Researcher: The target is the flagellar brake protein YcgR from Thauera aminoaromatica: MAELSTPSPASPAPLDGGRGDELEKFTLRGARQILQLLQDLITHRGLITAHTGGGHSFMTAVLKVDEERGRVVLDPSPDPQANRRALAAPRLTCVTQLDGIRIQFPLVGLGEGQDKGRPALFAPLPAEMLRLQRREFYRLQVPLAHELSCLLKAEDLARKPVEVSARVIDIGAGGVAVVVPTGAAEFVIGGTLPACRLALPDGEPIELDLEVRNLNRQTQRNGTEQLRVGLRFAALPRAADTRIQRYIFKTERALNAKARGGL

The starting nanobody, numbered sequentially along its chain, is: QVQLVESGGGMVQPGGSLRLSCAASGFTFSTYAMSWVRRAPGKGPEWVSTISPLGGSTSYADSVKGRFTISRDNAKNTLYLQMNSLKPEDTALYYCARDVTYLESGKFDIWGQGTQVTVSS

Folding the sequences together gives this model.
Amino acid sequence: MAELSTPSPASPAPLDGGRGDELEKFTLRGARQILQLLQDLITHRGLITAHTGGGHSFMTAVLKVDEERGRVVLDPSPDPQANRRALAAPRLTCVTQLDGIRIQFPLVGLGEGQDKGRPALFAPLPAEMLRLQRREFYRLQVPLAHELSCLLKAEDLARKPVEVSARVIDIGAGGVAVVVPTGAAEFVIGGTLPACRLALPDGEPIELDLEVRNLNRQTQRNGTEQLRVGLRFAALPRAADTRIQRYIFKTERALNAKARGGL
Amino acid sequence: QVQLVESGGGMVQPGGSLRLSCAASGFTFSTYAMSWVRRAPGKGPEWVSTISPLGGSTSYADSVKGRFTISRDNAKNTLYLQMNSLKPEDTALYYCARDVTYLESGKFDIWGQGTQVTVSS
Repeated sequence: MAELSTPSPASPAPLDGGRGDELEKFTLRGARQILQLLQDLITHRGLITAHTGGGHSFMTAVLKVDEERGRVVLDPSPDPQANRRALAAPRLTCVTQLDGIRIQFPLVGLGEGQDKGRPALFAPLPAEMLRLQRREFYRLQVPLAHELSCLLKAEDLARKPVEVSARVIDIGAGGVAVVVPTGAAEFVIGGTLPACRLALPDGEPIELDLEVRNLNRQTQRNGTEQLRVGLRFAALPRAADTRIQRYIFKTERALNAKARGGL
Repeated sequence: QVQLVESGGGMVQPGGSLRLSCAASGFTFSTYAMSWVRRAPGKGPEWVSTISPLGGSTSYADSVKGRFTISRDNAKNTLYLQMNSLKPEDTALYYCARDVTYLESGKFDIWGQGTQVTVSS
């Protein structure tokens, strides 16, 4: 399962599909806005990670917008297998950044052909493009020393209540990712975990409702199996949001100070 | 400082092979299409080959198709031209050029100093 299943440093993985309702306010749907944003990507030579599904992706770029034919022209992969996966995919999810702004858009109907005798990939213009400021997509990787945990109020296989203390591995404005031992509880994508408690280093735990957005099984270096659970904040009170943002800001500043001084 | 430095030229007999390299520095190499252009003695520049930014699309002048192969290694910021079955008419100074208008014809903003290829008996 090659390198293509991991995100590149320049283009993080697509945002979880379950964030669609919260992301609607950042979604561009006007034809002129879409054309302008695509042109900005061309002008700034933005590199794009195109996700083809099944954890596969390849690097590309928008080479040209053919406004008259209503399509974008993309750089094919030098890997023929990546091109075959892209052409077979019902949809590509393209992810890139432009001056710290995250841009994400779908392409459907991808085909291959030539432009002025040069091989290229073609797709109709996207019907929508997501444009997010850094704070709206950023996920802080939580330092182990902070021991951030989240008490999850979940259910076991028999639908009986269980409480699971989960280590928080990343946190952002819209949610957290946690890890739990495999089998500690039953999680269902789309399921709601009410009244969970997020423990930050300073102050009392925050009570919040969480929604399960993704699940990944992982094997740690020591052989232990665990489940990575992506959780969205379902309804986050303003005071809780403020505390989370302060934690992220303070921690990021501290990490940046160490990076400058640690060299 | 944006810089392109060619190497790998030399003297070779007809039918021989050479591999040219171009080391790029001072810019984000992987976001630009790159070209090889050659200039024979007493002649103007002749486009040889172009490769797309991520390497998935290549094109060649008719005079070199089937004999020359352009490639790039974006991790090493290096452009290559493998030249096989060389002919005396391939004798030229070979330049590496940065292509700012890849799908539009021929706008190269940065050039190297060139490397000499001489094909003779």

Modeller: All structures and changes in binding here come from computation, not measurement.

Researcher: What happens to the nanobody with tryptophan in place of Leu103 and aspartate in place of Glu104, both in CDR3?

Modeller: The pair is predicted to be neutral, so the starting design remains the reference. Leu103 rests against the target's Leu63 and Lys64. The larger tryptophan also reaches target Val73, Asp115, Arg118 and Ala120 and makes a backbone hydrogen bond to Lys116, yet this brings no clear gain. Either acid at 104 only grazes target Lys116.

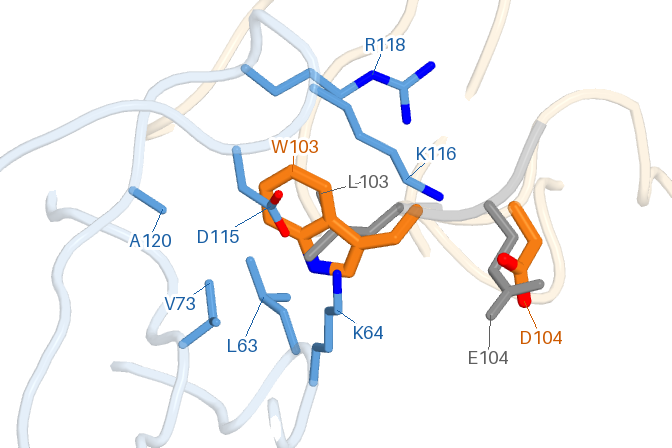
Tryptophan in place of Leu103 and aspartate in place of Glu104, with old side chains gray, new ones orange, and target residues, including Leu63, Lys64 and Lys116, blue. These views use one predicted model apiece and draw its polar contacts as dashes; the text follows the consensus of the predictions, so the two can differ.

Researcher: And glutamate in place of Asp99 with proline in place of Val100, in the same loop?

Modeller: This design ranks about level with the reference, and neither swap is kept. Asp99 has no stable contact, whereas the longer glutamate forms a salt bridge with target Arg118. The binder's Ser59 loses its hydrogen bond to that arginine, which may cancel the benefit. Proline preserves valine's backbone hydrogen bond to target Arg45.

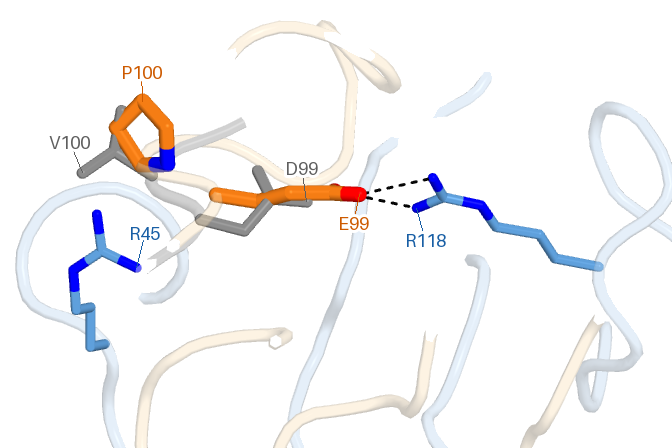
Glutamate in place of Asp99 and proline in place of Val100, with target Arg45 and Arg118.

Researcher: What about aspartate in place of Tyr32 in CDR1, plus tryptophan in place of Gly56 in CDR2?

Modeller: That scores far below the reference and is dropped. Tyr32 lies against target Arg45, and Gly56 skims the target from Asp75 to Pro78. The altered binder cannot be placed reliably, so its contacts are unknown. Losing the aromatic ring or crowding the glycine site could be responsible.

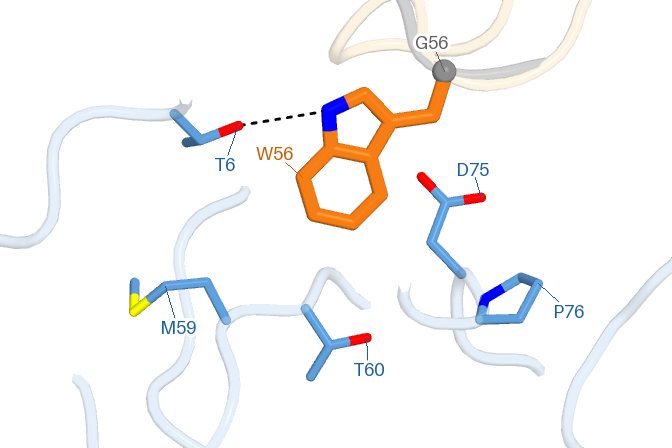
Tryptophan in place of Gly56, with the old binder overlaid on the new pose and target residues including Met59, Asp75 and Pro76.

Researcher: How does tryptophan in place of Leu103 do alone?

Modeller: It is expected to leave affinity about the same, so the reference stands. Again the ring extends leucine's footprint to target Val73, Asp115, Arg118 and Ala120, while the binder's Ser59 loses its hydrogen bond to target Arg118. Touching more residues need not improve a design.

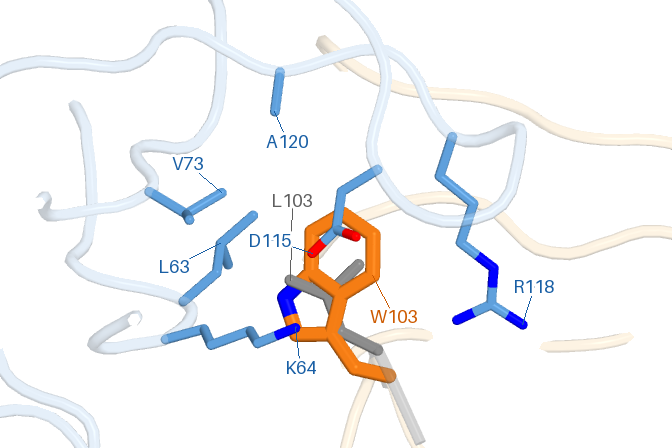
Tryptophan in place of Leu103, with target Leu63, Lys64, Val73, Asp115, Arg118 and Ala120.

Researcher: Suppose tyrosine in place of Thr50, in CDR2, joins proline in place of Val100 and tryptophan in place of Leu103?

Modeller: The combination ranks higher and becomes the reference. Tyr50, like threonine, lies against target Arg118, and Trp103 now leans on that arginine instead of leucine's partners. Pro100 keeps the backbone bond to target Arg45. Elsewhere, the binder's Tyr32 gains a hydrogen bond to target Arg45, and its Glu104 a salt bridge to target Lys116. Aromatic rings pair well with arginine's flat, charged end, which may help, but no single swap can take the credit.

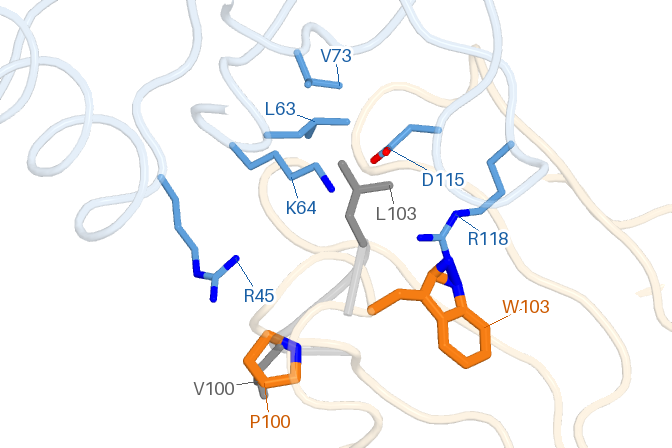
Tryptophan in place of Leu103 and proline in place of Val100, with target residues including Arg45 and Arg118.

Researcher: What does arginine in place of Lys107 do in CDR3?

Modeller: It is predicted to be neutral and is not carried forward. Neither side chain holds a lasting contact with the target, although the binder's Trp103 picks up contact with target Asp115.

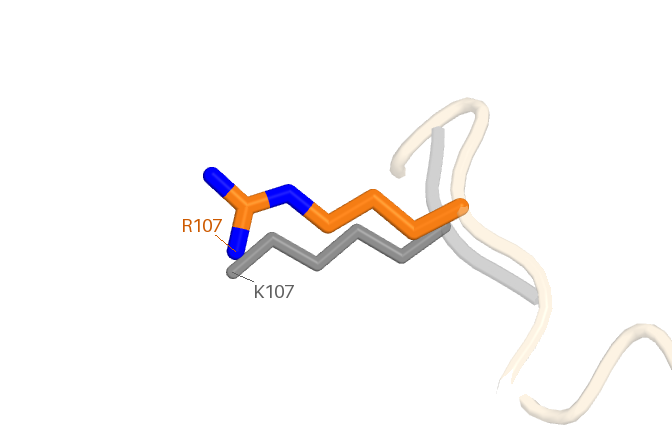
Arginine in place of Lys107, with no target residue near enough to draw.

Researcher: And tyrosine in place of Gly55, in CDR2?

Modeller: That is expected to reduce affinity sharply, so glycine stays. Gly55 brushes target Asp75 and Pro78, and with tyrosine no trustworthy arrangement of the complex emerges. The loop may need glycine's small size or its unusual backbone freedom.

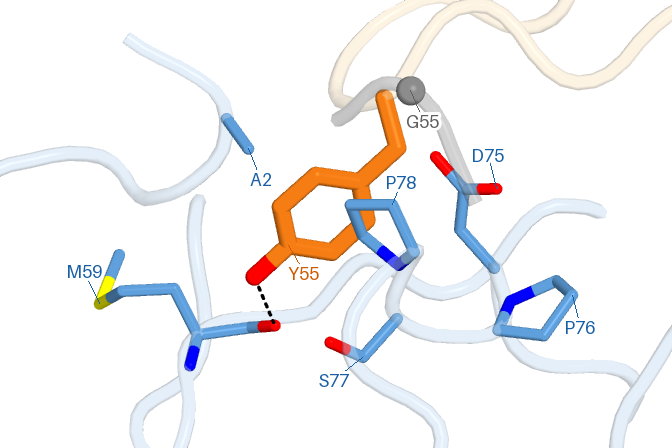
Tyrosine in place of Gly55, with target residues including Asp75 and Pro78.

Researcher: How about aspartate in place of Ser59 in CDR2, with leucine in place of Tyr102 in CDR3?

Modeller: This is expected to be a stronger binder, and both swaps enter the reference. Ser59 hardly reaches target Arg118, while aspartate sits against it and forms a salt bridge. Tyr102 contacts target Leu63, and leucine adds Ile42 and Arg45. The binder's Gly56 gains a backbone hydrogen bond to target Asp75, and its Trp103 meets target Val73 and hydrogen-bonds to Asp115, though Pro100 loses its bond to target Arg45. Charge pairing and a closer hydrophobic fit are both plausible causes.

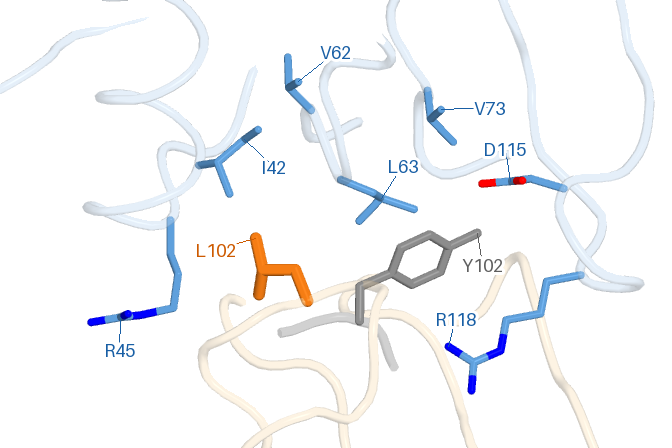
Leucine in place of Tyr102, with target residues including Ile42, Arg45 and Leu63.

Researcher: What comes of arginine in place of Ser30, in CDR1?

Modeller: It scores about the same as the reference, which is retained. Serine only grazes target Leu47. Arginine's long chain lies against it, apparently adding little.

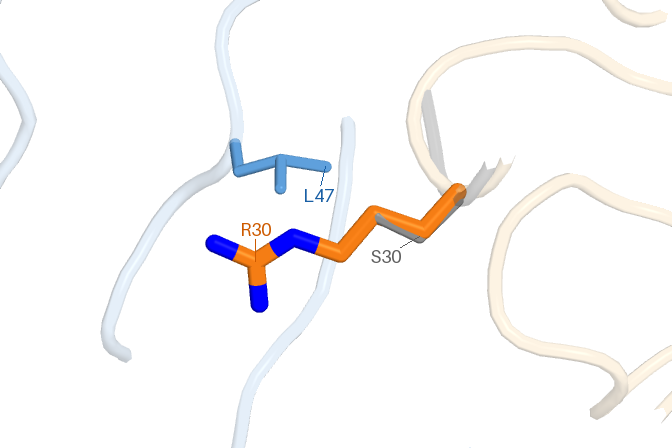
Arginine in place of Ser30, with target Leu47.

Researcher: And glutamine in place of Tyr50, in CDR2?

Modeller: The swap is predicted to be strongly deleterious, so tyrosine stays. Glutamine trades packing against target Arg118 for a hydrogen bond to it. The binder's Thr31 and Pro100 gain backbone bonds to target Arg45, but its Tyr32 loses a hydrogen bond there, and its Pro53 and Leu54 lose contact with target Leu63 and Leu47, respectively. Packing at 50, which threonine also supplies, may help seat the whole loop.

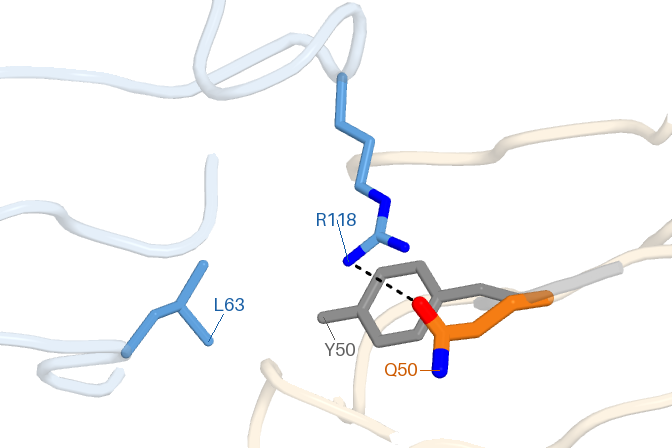
Glutamine in place of Tyr50, with target Leu63 and Arg118.

Researcher: What if arginine in place of Ser30 comes with isoleucine in place of Pro100?

Modeller: The design ranks alongside the reference and is set aside. Arg30 again meets target Leu47. Isoleucine makes a backbone hydrogen bond to target Arg45, which proline now only brushes. However, that arginine loses its hydrogen bond with the binder's Tyr32 and its packing with Leu102, perhaps an even exchange.

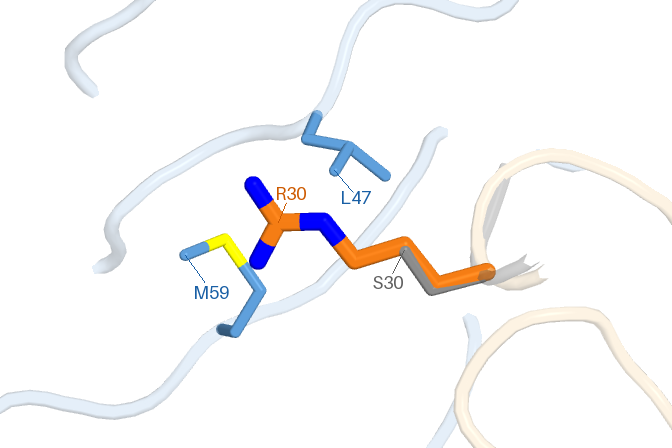
Arginine in place of Ser30, with target Leu47 and Met59.

Researcher: And arginine in place of Ser30 with lysine in place of Thr58, in CDR2?

Modeller: Together they are expected to enhance affinity, and this becomes the reference. Arg30 rests on target Leu47, while lysine, like threonine, scarcely reaches target Pro119. Since Arg30 alone is neutral, Lys58 or the pairing seems to matter, but the contacts do not explain why.

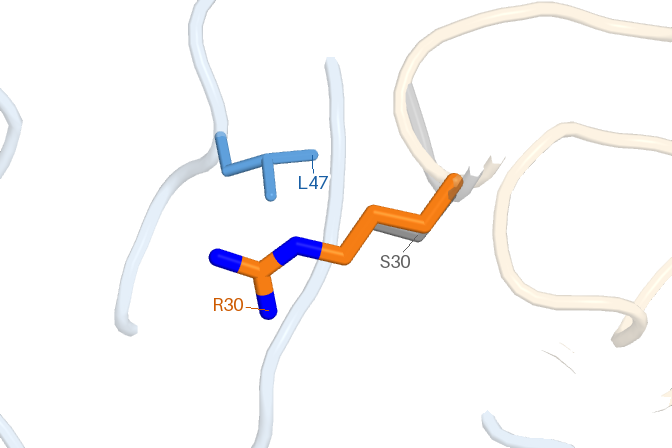
Arginine in place of Ser30, beside target Leu47.

Researcher: What about valine in place of Thr101 and glutamine in place of Ser105, in CDR3?

Modeller: That design ranks lower and is not kept. Thr101 lightly touches target Ile42 and Leu63, while valine has no stable contact. Ser105 hydrogen-bonds to target Arg118, which glutamine merely grazes. Target Arg45 also loses its hydrogen bond with the binder's Tyr32 and its packing with Leu102. These losses may outweigh the gains, which include a salt bridge from the binder's Arg30 to target Glu3.

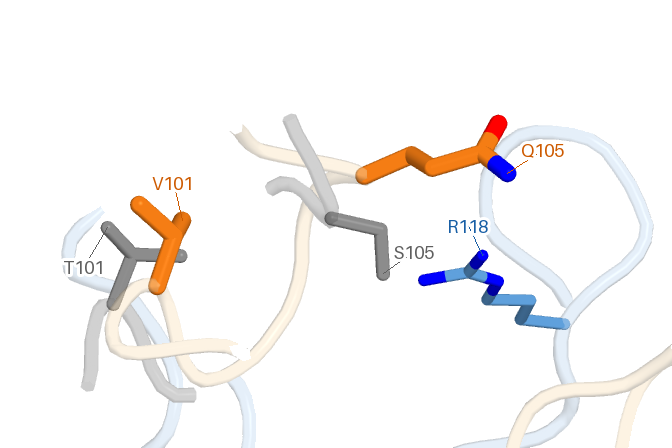
Valine in place of Thr101 and glutamine in place of Ser105, with target Arg118.

Researcher: And valine in place of Gly55 with lysine in place of Ser57, in CDR2?

Modeller: It is expected to be a much weaker binder, so the reference holds. Gly55 sits at the edge of target Asp75 and Pro78, and Ser57 hydrogen-bonds to the backbone of target Pro119. The new complex is too uncertain to read. Bulk at 55 is a suspect, given the tyrosine result, but lysine may contribute.

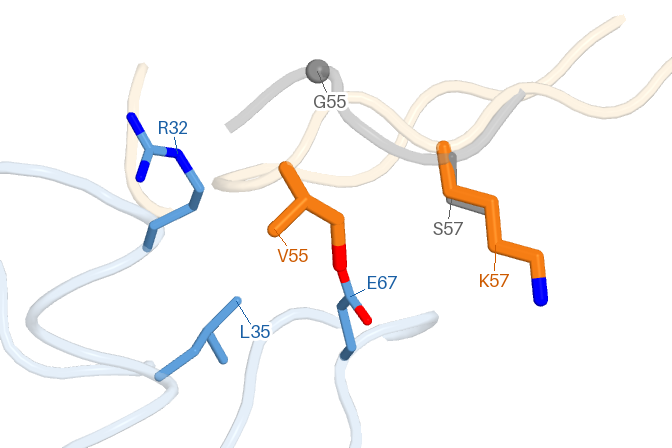
Valine in place of Gly55 and lysine in place of Ser57, with the old binder overlaid on the new pose and target Arg32, Leu35 and Glu67.

Researcher: Which design is best overall?

Modeller: The one carrying Arg30, Tyr50, Lys58, Asp59, Pro100, Leu102 and Trp103 ranks far higher than the start, with a confidently predicted interface: QVQLVESGGGMVQPGGSLRLSCAASGFTFRTYAMSWVRRAPGKGPEWVSYISPLGGSKDYADSVKGRFTISRDNAKNTLYLQMNSLKPEDTALYYCARDPTLWESGKFDIWGQGTQVTVSS

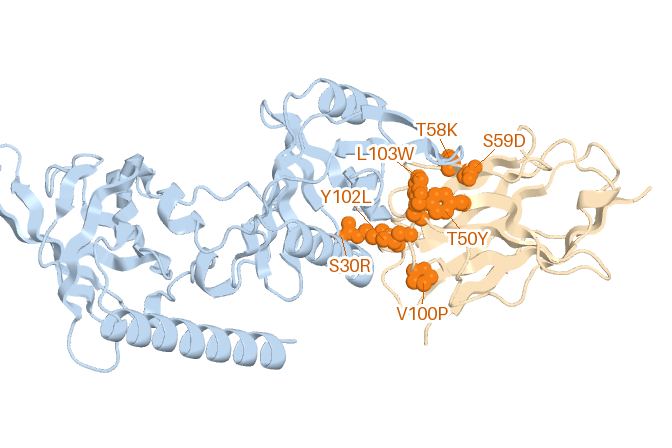
The whole final complex, with the target pale blue, the binder pale orange and side chains that differ from the start as orange spheres.

Researcher: What does this target want from a binder?

Modeller: The predictions favor surrounding target Arg118 with aromatic rings at binder positions 50 and 103, an acid at 59 and a small hydrogen-bonding side chain at 105. They favor hydrophobic residues at 53, 54 and 102 against the target's Ile42, Leu47, Met59 and Leu63. The binder's Tyr32, Ser52 and Ser57 supply hydrogen bonds to target Arg45, Asp75 and the Pro119 backbone, respectively, and Arg30 with Lys58 is favored as a pair. Every gain comes from combined swaps, so individual contributions remain uncertain. The predictions argue against glutamine at 50, against bulk at Gly55 and possibly Gly56, and against adding contacts at the cost of existing ones.